Researcher: The target is a DUF982 domain-containing protein from the Rhizobium/Agrobacterium group.

Target sequence: MKRDTLRLFPAVTLVMEGAGEYRRIDSVQSATKTLLEHWPIEDGEEYLSAIKVCLDAMMGTVHPSAAREALIKAAAEAGVSVMQ

Starting minibinder: SPERVLEVFAKVIDFLKKLGFTPAETVNYIDTMLPLALAPIKEDPKFQIVYDWLEQAKKEVKAE

In silico complex, binder last:
């Protein structure tokens, strides 16, 4: 059962190459959507790991900060710039 | 697109197997965890067919 939480974490801003846009991501739910719908690759090891970590965080079995860290690693793998 | 989500989910299932998930653990993941990934996009009716795909994927894993 979802507990109707977004699982917030300190925001990460990604430079999404396809549209020249910045995406500010501050929740496990929005990170998951970005990985599924807006990611430039679909089969990287860090990419697939990040999806799993985000799902684990939605269930509450890992902290949302782990999803944030995994998203950053997936971004590095995919060549997606992370802004401060 | 629902096609991309299906392709990614198939790769996630294979990734779980590489991590050493048993068939039972993989089925549980499909049943409980992958639908959570759809929550951010669940109001898009184009993606409802993904839930049917997940039911079929559980059957295929059980047959392994």
């Amino acid at each position: 059962m979802k507990r109707d939480t977004l699982r917030l974490f300190p925001a990460v801003t990604l430079v999404m190459e396809g549209a020249g846009e910045y995406r500010r991501i501050d929740s496990v739910q929005s990170a998951t959507k970005t990985l599924l719908e807006h990611w430039p690759i679909e089969d990287g090891e860090e990419y697939l790991s990040a999806i799993k970590v985000c799902l684990d965080a939605m269930m509450g079995t890992v902290h949302p900060s782990a999803a944030r860290e995994a998203l950053i690693k997936a971004a590095a793998e995919a060549g997606v710039s992370v802004m401060q | 697109s629902p096609e991309r989500v299906l392709e990614v989910f198939a790769k996630v299932i294979d990734f779980l197997k590489k991590l050493g998930f048993t068939p039972a653990e993989t089925v549980n993941y499909i049943d409980t965890m992958l639908p959570l990934a759809l929550a951010p996009i669940k109001e898009d009716p184009k993606f409802q067919i993904v839930y049917d795909w997940l039911e079929q994927a559980k059957k295929e894993v059980k047959a392994e």

Modeller: All structures and binding outcomes here come from computed models of the complex, not from measurements.

Researcher: What does R4Y/F9L, in the binder's first helix, do?

Modeller: It is predicted to bind far worse than the start, with no reliable placement on the target. Binder R4 had hydrogen-bonded to target Y47 and the backbone of target L36, W39 and I41, while binder F9 rested on target L36. Tyrosine cannot reproduce arginine's fan of hydrogen bonds, though either edit could contribute.

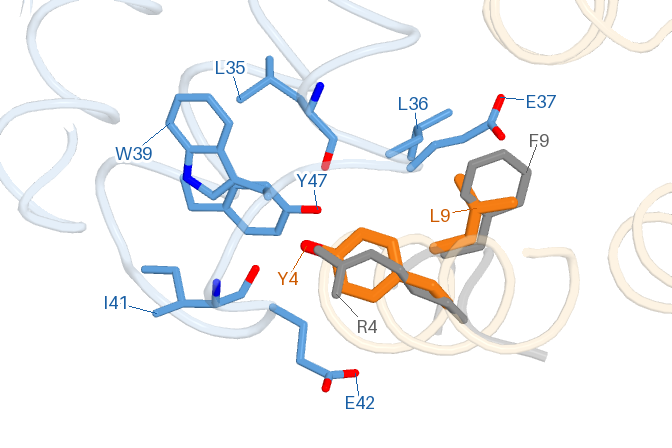
R4Y/F9L overlaid on the earlier pose, with old side chains gray, new ones orange, and target residues including L36, W39 and Y47 blue. Here and below, any dashes link polar atoms that lie close in one sampled model; the text goes by what most predictions agree on, which may be fewer bonds.

Researcher: And V8W, in the same helix?

Modeller: Predicted binding is again far worse, and the pose becomes uncertain. Binder V8 fits against target L36 and Y47, where a bulky indole probably lacks room.

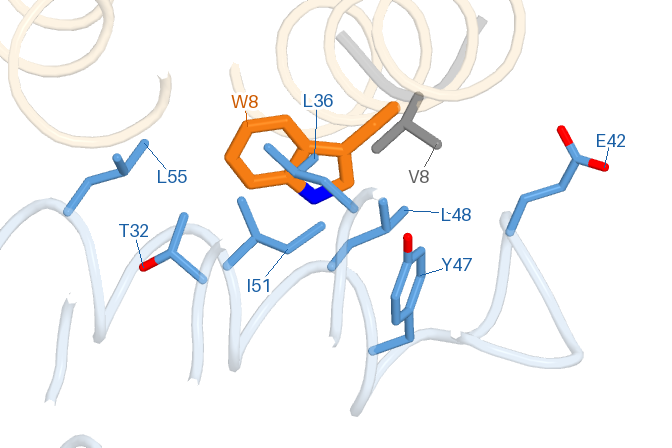
V8W overlaid on the earlier pose, with target L36, Y47 and I51.

Researcher: What about reversing a first-helix charge with E7R?

Modeller: This variant is predicted to bind better and becomes the running best. Binder E7 sat near the like charge of target E42, and arginine turns that likely repulsion into a salt bridge. Binder R4 also gains contacts, including a hydrogen bond to the backbone of target L35.

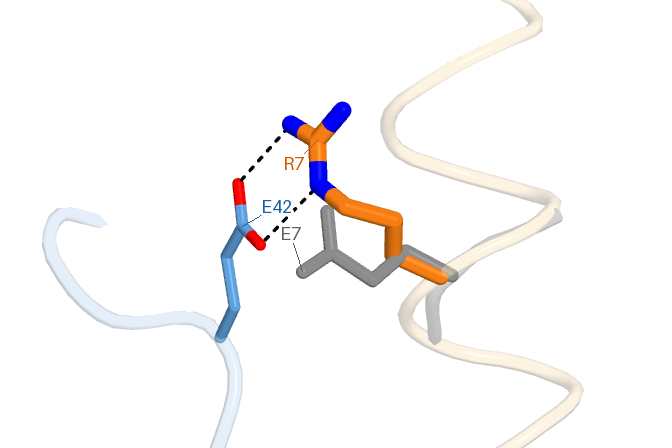
E7R beside target E42.

Researcher: With R7 carried forward, how does L16W fare?

Modeller: Predicted binding is about the same, so leucine stays. This first-helix position trades target K52 for L55. Elsewhere, binder Y29 gains a hydrogen bond to target K52 while binder K11 and L19 lose packing, so the changes may cancel.

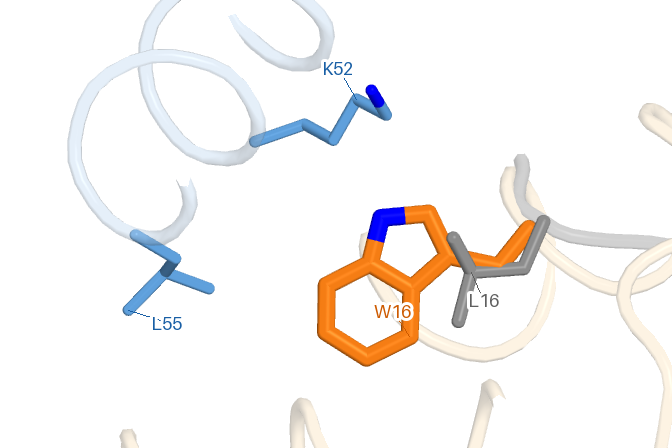
L16W with target K52 and L55.

Researcher: What happens with V5L/R7K, both in the first helix?

Modeller: The pair is predicted to bind worse. Binder L5 makes fuller contact with target L36, but binder V8 loses its own contact there. K7 only grazes target E42, giving up the salt bridge. Positive charge alone may be insufficient at position 7, although this step doesn't separate the edits.

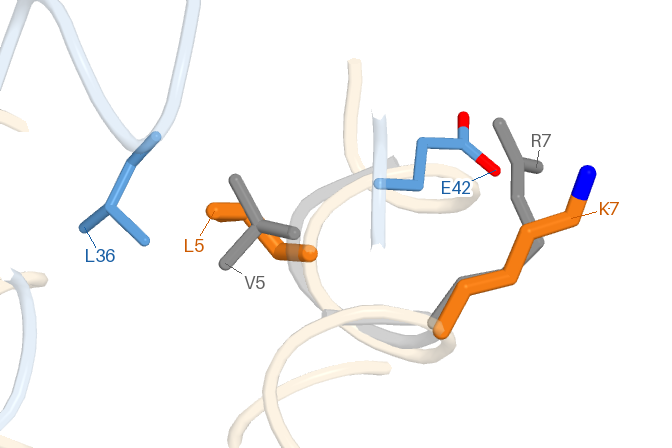
V5L/R7K with target L36 and E42.

Researcher: And R7E/F15I, along that helix?

Modeller: Modelled binding is far worse, with no dependable pose. R7E restores the acid that sat near target E42, and F15I removes a ring lying against target L48 and S49. The start held a pose with E7 and differs only at position 15, which suggests that branched isoleucine cannot replace the broad aromatic face.

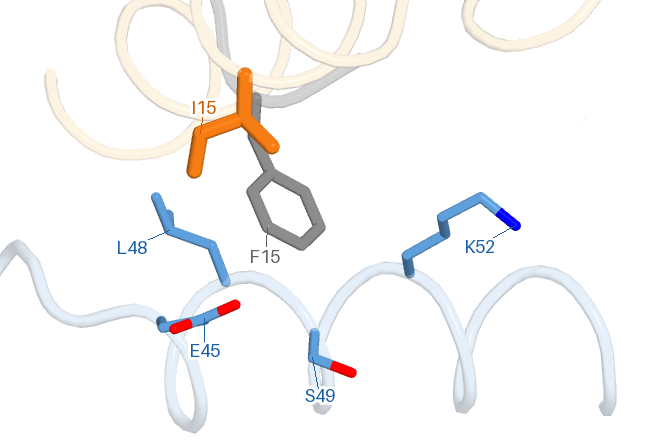
F15I overlaid on the earlier pose, with target L48, S49 and K52.

Researcher: How does R4F/A39H turn out?

Modeller: It is predicted to bind far worse and cannot be placed with confidence. Phenylalanine offers neither binder R4's hydrogen bonds nor its salt bridge to target E42. Binder A39, in the second helix, had no consistent target contact, but histidine there could still contribute.

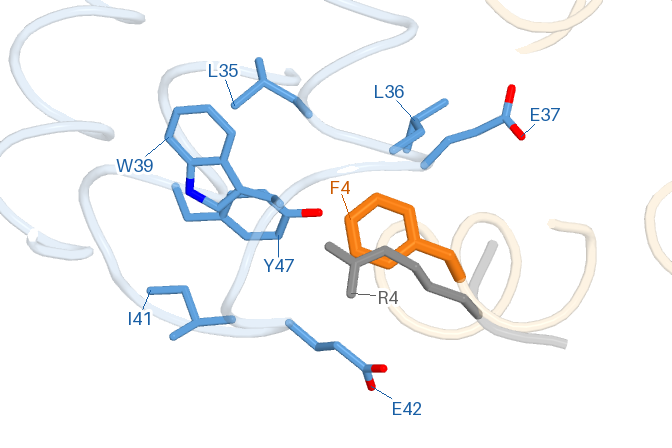
R4F overlaid on the earlier pose, with target W39, E42 and Y47.

Researcher: What does R4L/V12L give?

Modeller: Far worse predicted binding, in a different pose. Binder L4 lies against target Q29, T32, K33 and M58, away from arginine's hydrogen-bonding partners. Position 12, also in the first helix, touches target I51 before and after. Losing the polar anchor may let the binder shift.

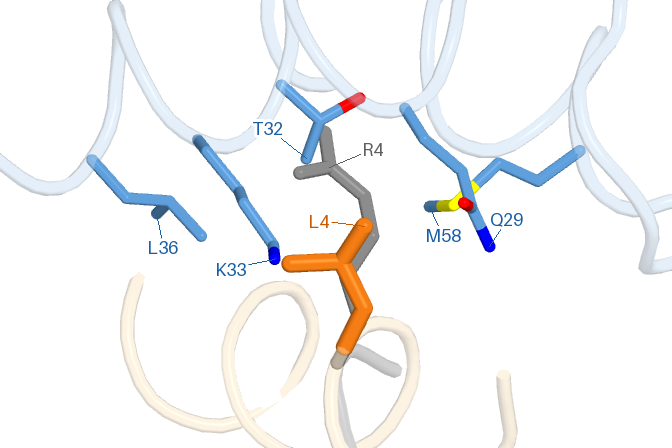
R4L with the old binder overlaid on the new pose, near target Q29, T32, K33 and M58.

Researcher: And L19E/Y29L, spanning the first and second helices?

Modeller: The prediction is for far worse binding, without a trustworthy pose. Binder L19 and Y29 both leaned on target K52, and Y29 also on target L55. Glutamate could in principle pair with lysine, but this patch may depend more on covering lysine's hydrocarbon stem. Neither edit can be blamed alone.

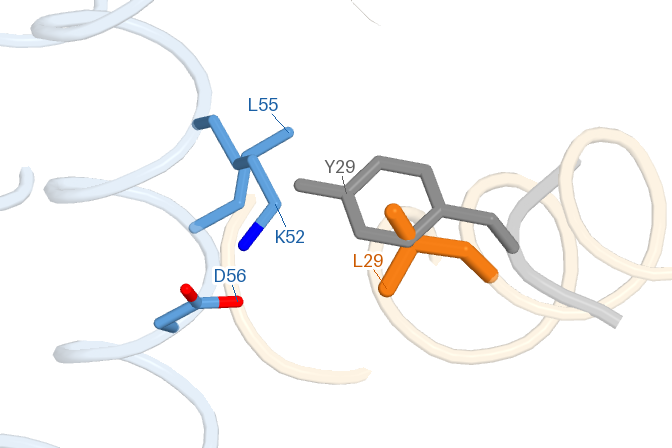
Y29L overlaid on the earlier pose, with target K52, L55 and D56.

Researcher: What comes of V8E/F15Y?

Modeller: This too is predicted to bind far worse, and its placement is unresolved. Binder V8 touched target L36, E42 and Y47, so glutamate would put a charge among nonpolar groups and beside another acid. That seems costly, though the hydroxyl added near target L48 and S49 might also matter.

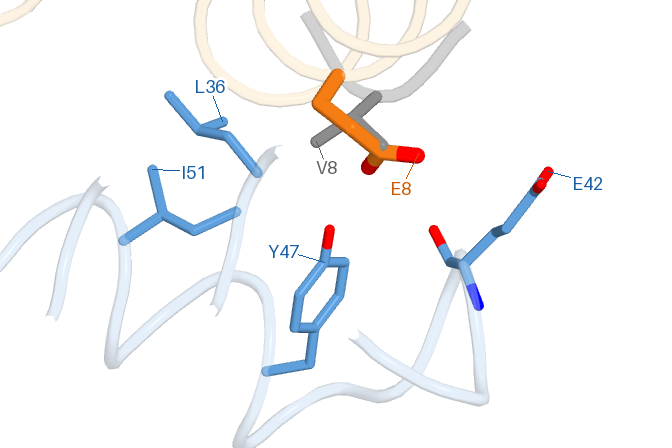
V8E with target L36, E42, Y47 and I51.

Researcher: How about K11G/K42R?

Modeller: Predicted binding hardly changes, and neither edit is kept. In the first helix, glycine gives up binder K11's salt bridge and backbone hydrogen bond to target E42, and nearly all its packing against target D43 and L48. Binder position 42, in the second helix, makes no lasting contact either way. The contacts don't explain this tolerance.

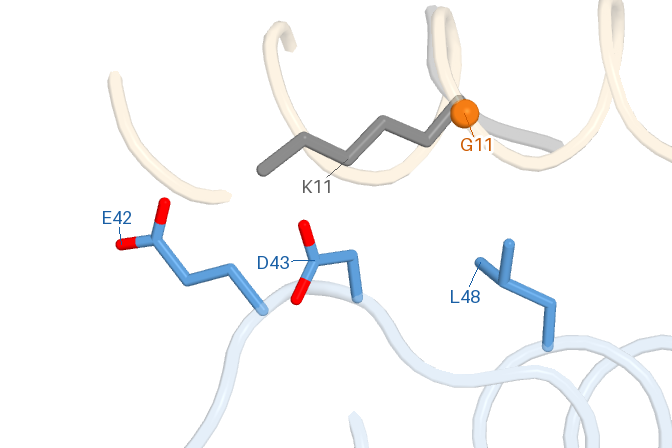
K11G with target E42, D43 and L48.

Researcher: What does R4W do on its own?

Modeller: It is predicted to bind far worse, with no credible pose. This step isolates binder position 4. Tryptophan is bulky and uncharged, with a single side-chain donor, so it presumably cannot satisfy the target's cluster of backbone carbonyls and E42 as arginine does.

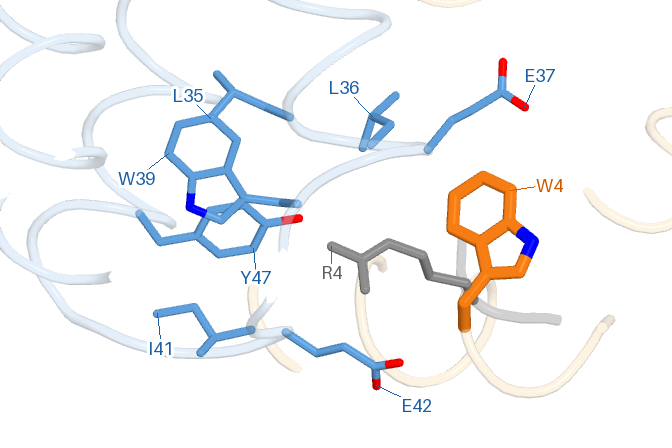
R4W overlaid on the earlier pose, with target L36, W39, I41 and E42.

Researcher: And R4G/I41N?

Modeller: Expected binding is far worse, and no pose is convincing. Glycine removes binder R4's whole side-chain network, whereas binder I41, in the second helix, only brushed target E37. The result fits a need for arginine, though the effects aren't separated.

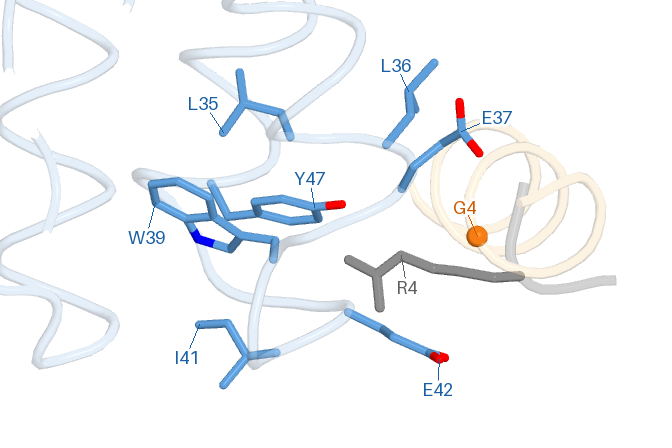
R4G overlaid on the earlier pose, with target L36, W39, I41 and Y47.

Researcher: What is the effect of F9V?

Modeller: The design is predicted to bind worse. Binder F9 reached target L36, but valine finds no steady partner, and binder R4 also stops packing against that leucine. Valine is probably too short to help cover it.

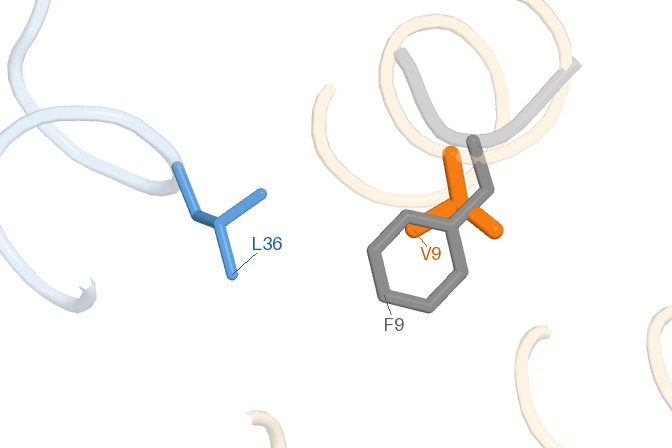
F9V beside target L36.

Researcher: How does L16M/P40F compare?

Modeller: Predicted binding is better, making E7R/L16M/P40F the running best. Binder M16 touches target K52 as leucine did. In the second helix, P40 scarcely reached target Q29, while F40 lies against target L36 and E37. Binder Y29 also gains a hydrogen bond to target D56. Added packing and removal of a helical proline are plausible reasons, but the edits came together.

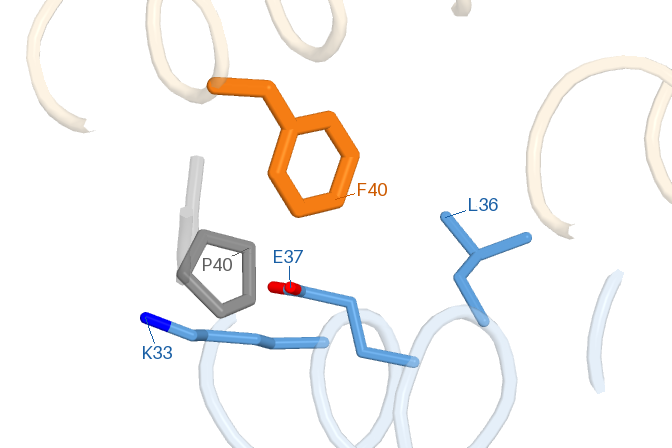
P40F with the old binder overlaid on the new pose, near target K33, L36 and E37.

Researcher: What about F47Y, in the binder's third helix?

Modeller: It is predicted to bind about equally well, so it isn't kept. Binder F47 only skimmed target E37, and tyrosine's hydroxyl adds a hydrogen bond to it. That bond may do little more than replace bonds to water.

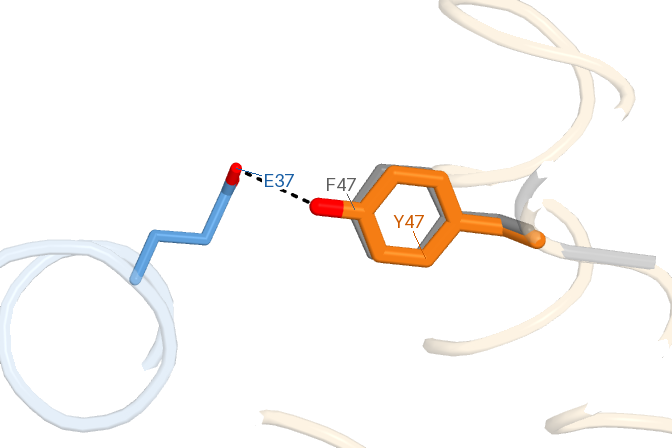
F47Y beside target E37.

Researcher: And M16L/F47Y together?

Modeller: The combination is predicted to bind better and becomes the running best. Binder L16 keeps the contact with target K52, and binder Y47 hydrogen-bonds to target E37. Binder R4 and K11 gain hydrogen bonds to the backbone of target L35 and E42, respectively. Only position 16 differs from the previous step, so leucine appears preferable alongside binder Y47, perhaps because it is less flexible than methionine.

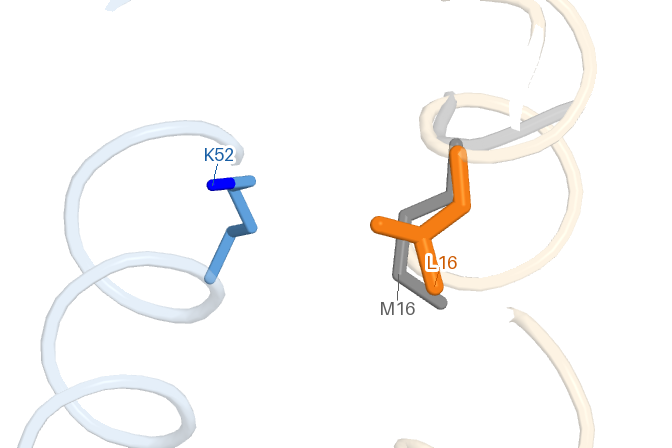
M16L beside target K52.

Researcher: What happens with Y29E/F40K, both in the second helix?

Modeller: Predicted binding is far worse, with no reliable pose. Binder Y29 had hydrogen-bonded to target K52 and D56 and touched target L55 and M59. Glutamate loses the ring and would bring a like charge toward D56, while F40K removes the ring covering target L36. Either could be damaging.

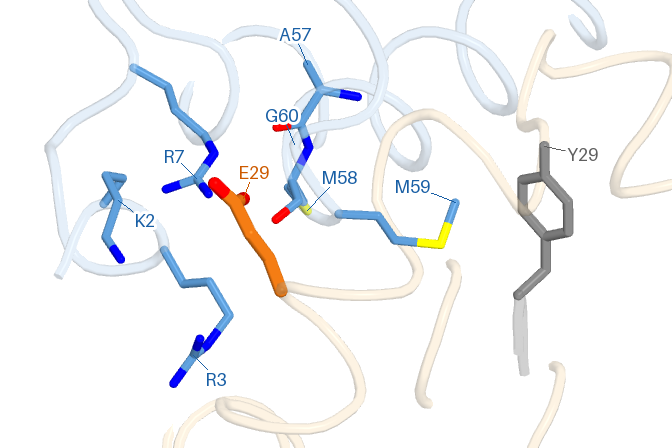
Y29E overlaid on the earlier pose, with target residues including A57, M58 and M59.

Researcher: Which design comes out best overall?

Modeller: The one carrying E7R/P40F/F47Y, which is predicted to bind far better than the start and has a confidently modelled interface.

Final sequence: SPERVLRVFAKVIDFLKKLGFTPAETVNYIDTMLPLALAFIKEDPKYQIVYDWLEQAKKEVKAE

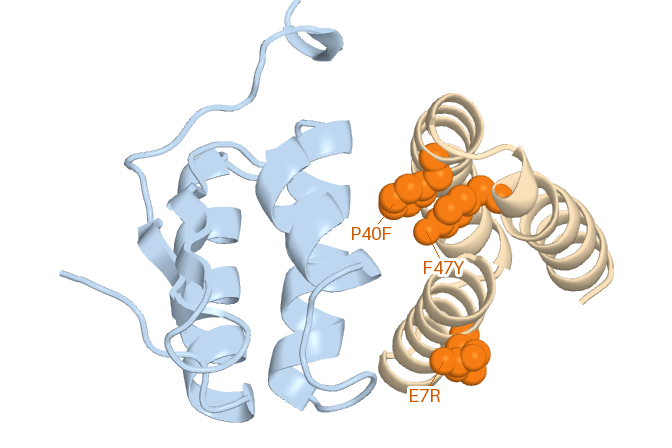
The final complex, with the target pale blue, the binder pale orange and side chains that differ from the start as orange spheres.

Researcher: What does this target want from a binder?

Modeller: The predictions favor arginine at binder position 4, bonding to the target backbone at L35, L36, W39 and I41, and to target E42 and Y47. They favor another arginine at position 7 to pair with target E42.

Around target L36, they favor a compact valine at binder position 8 and phenylalanine at 9. Further along, binder F15 covers target L48 and S49, and binder L16 meets target K52. Binder Y29, spanning target K52 to M59, and F40, over target L36 and E37, also look useful, though their evidence comes from paired edits. Binder Y47 adds a hydrogen bond that made little difference alone, and binder K11's contacts appear dispensable.

The predictions argue against replacing binder R4, placing acid near target E42, crowding binder position 8, or trading the rings at 9 and 15 for small branched side chains.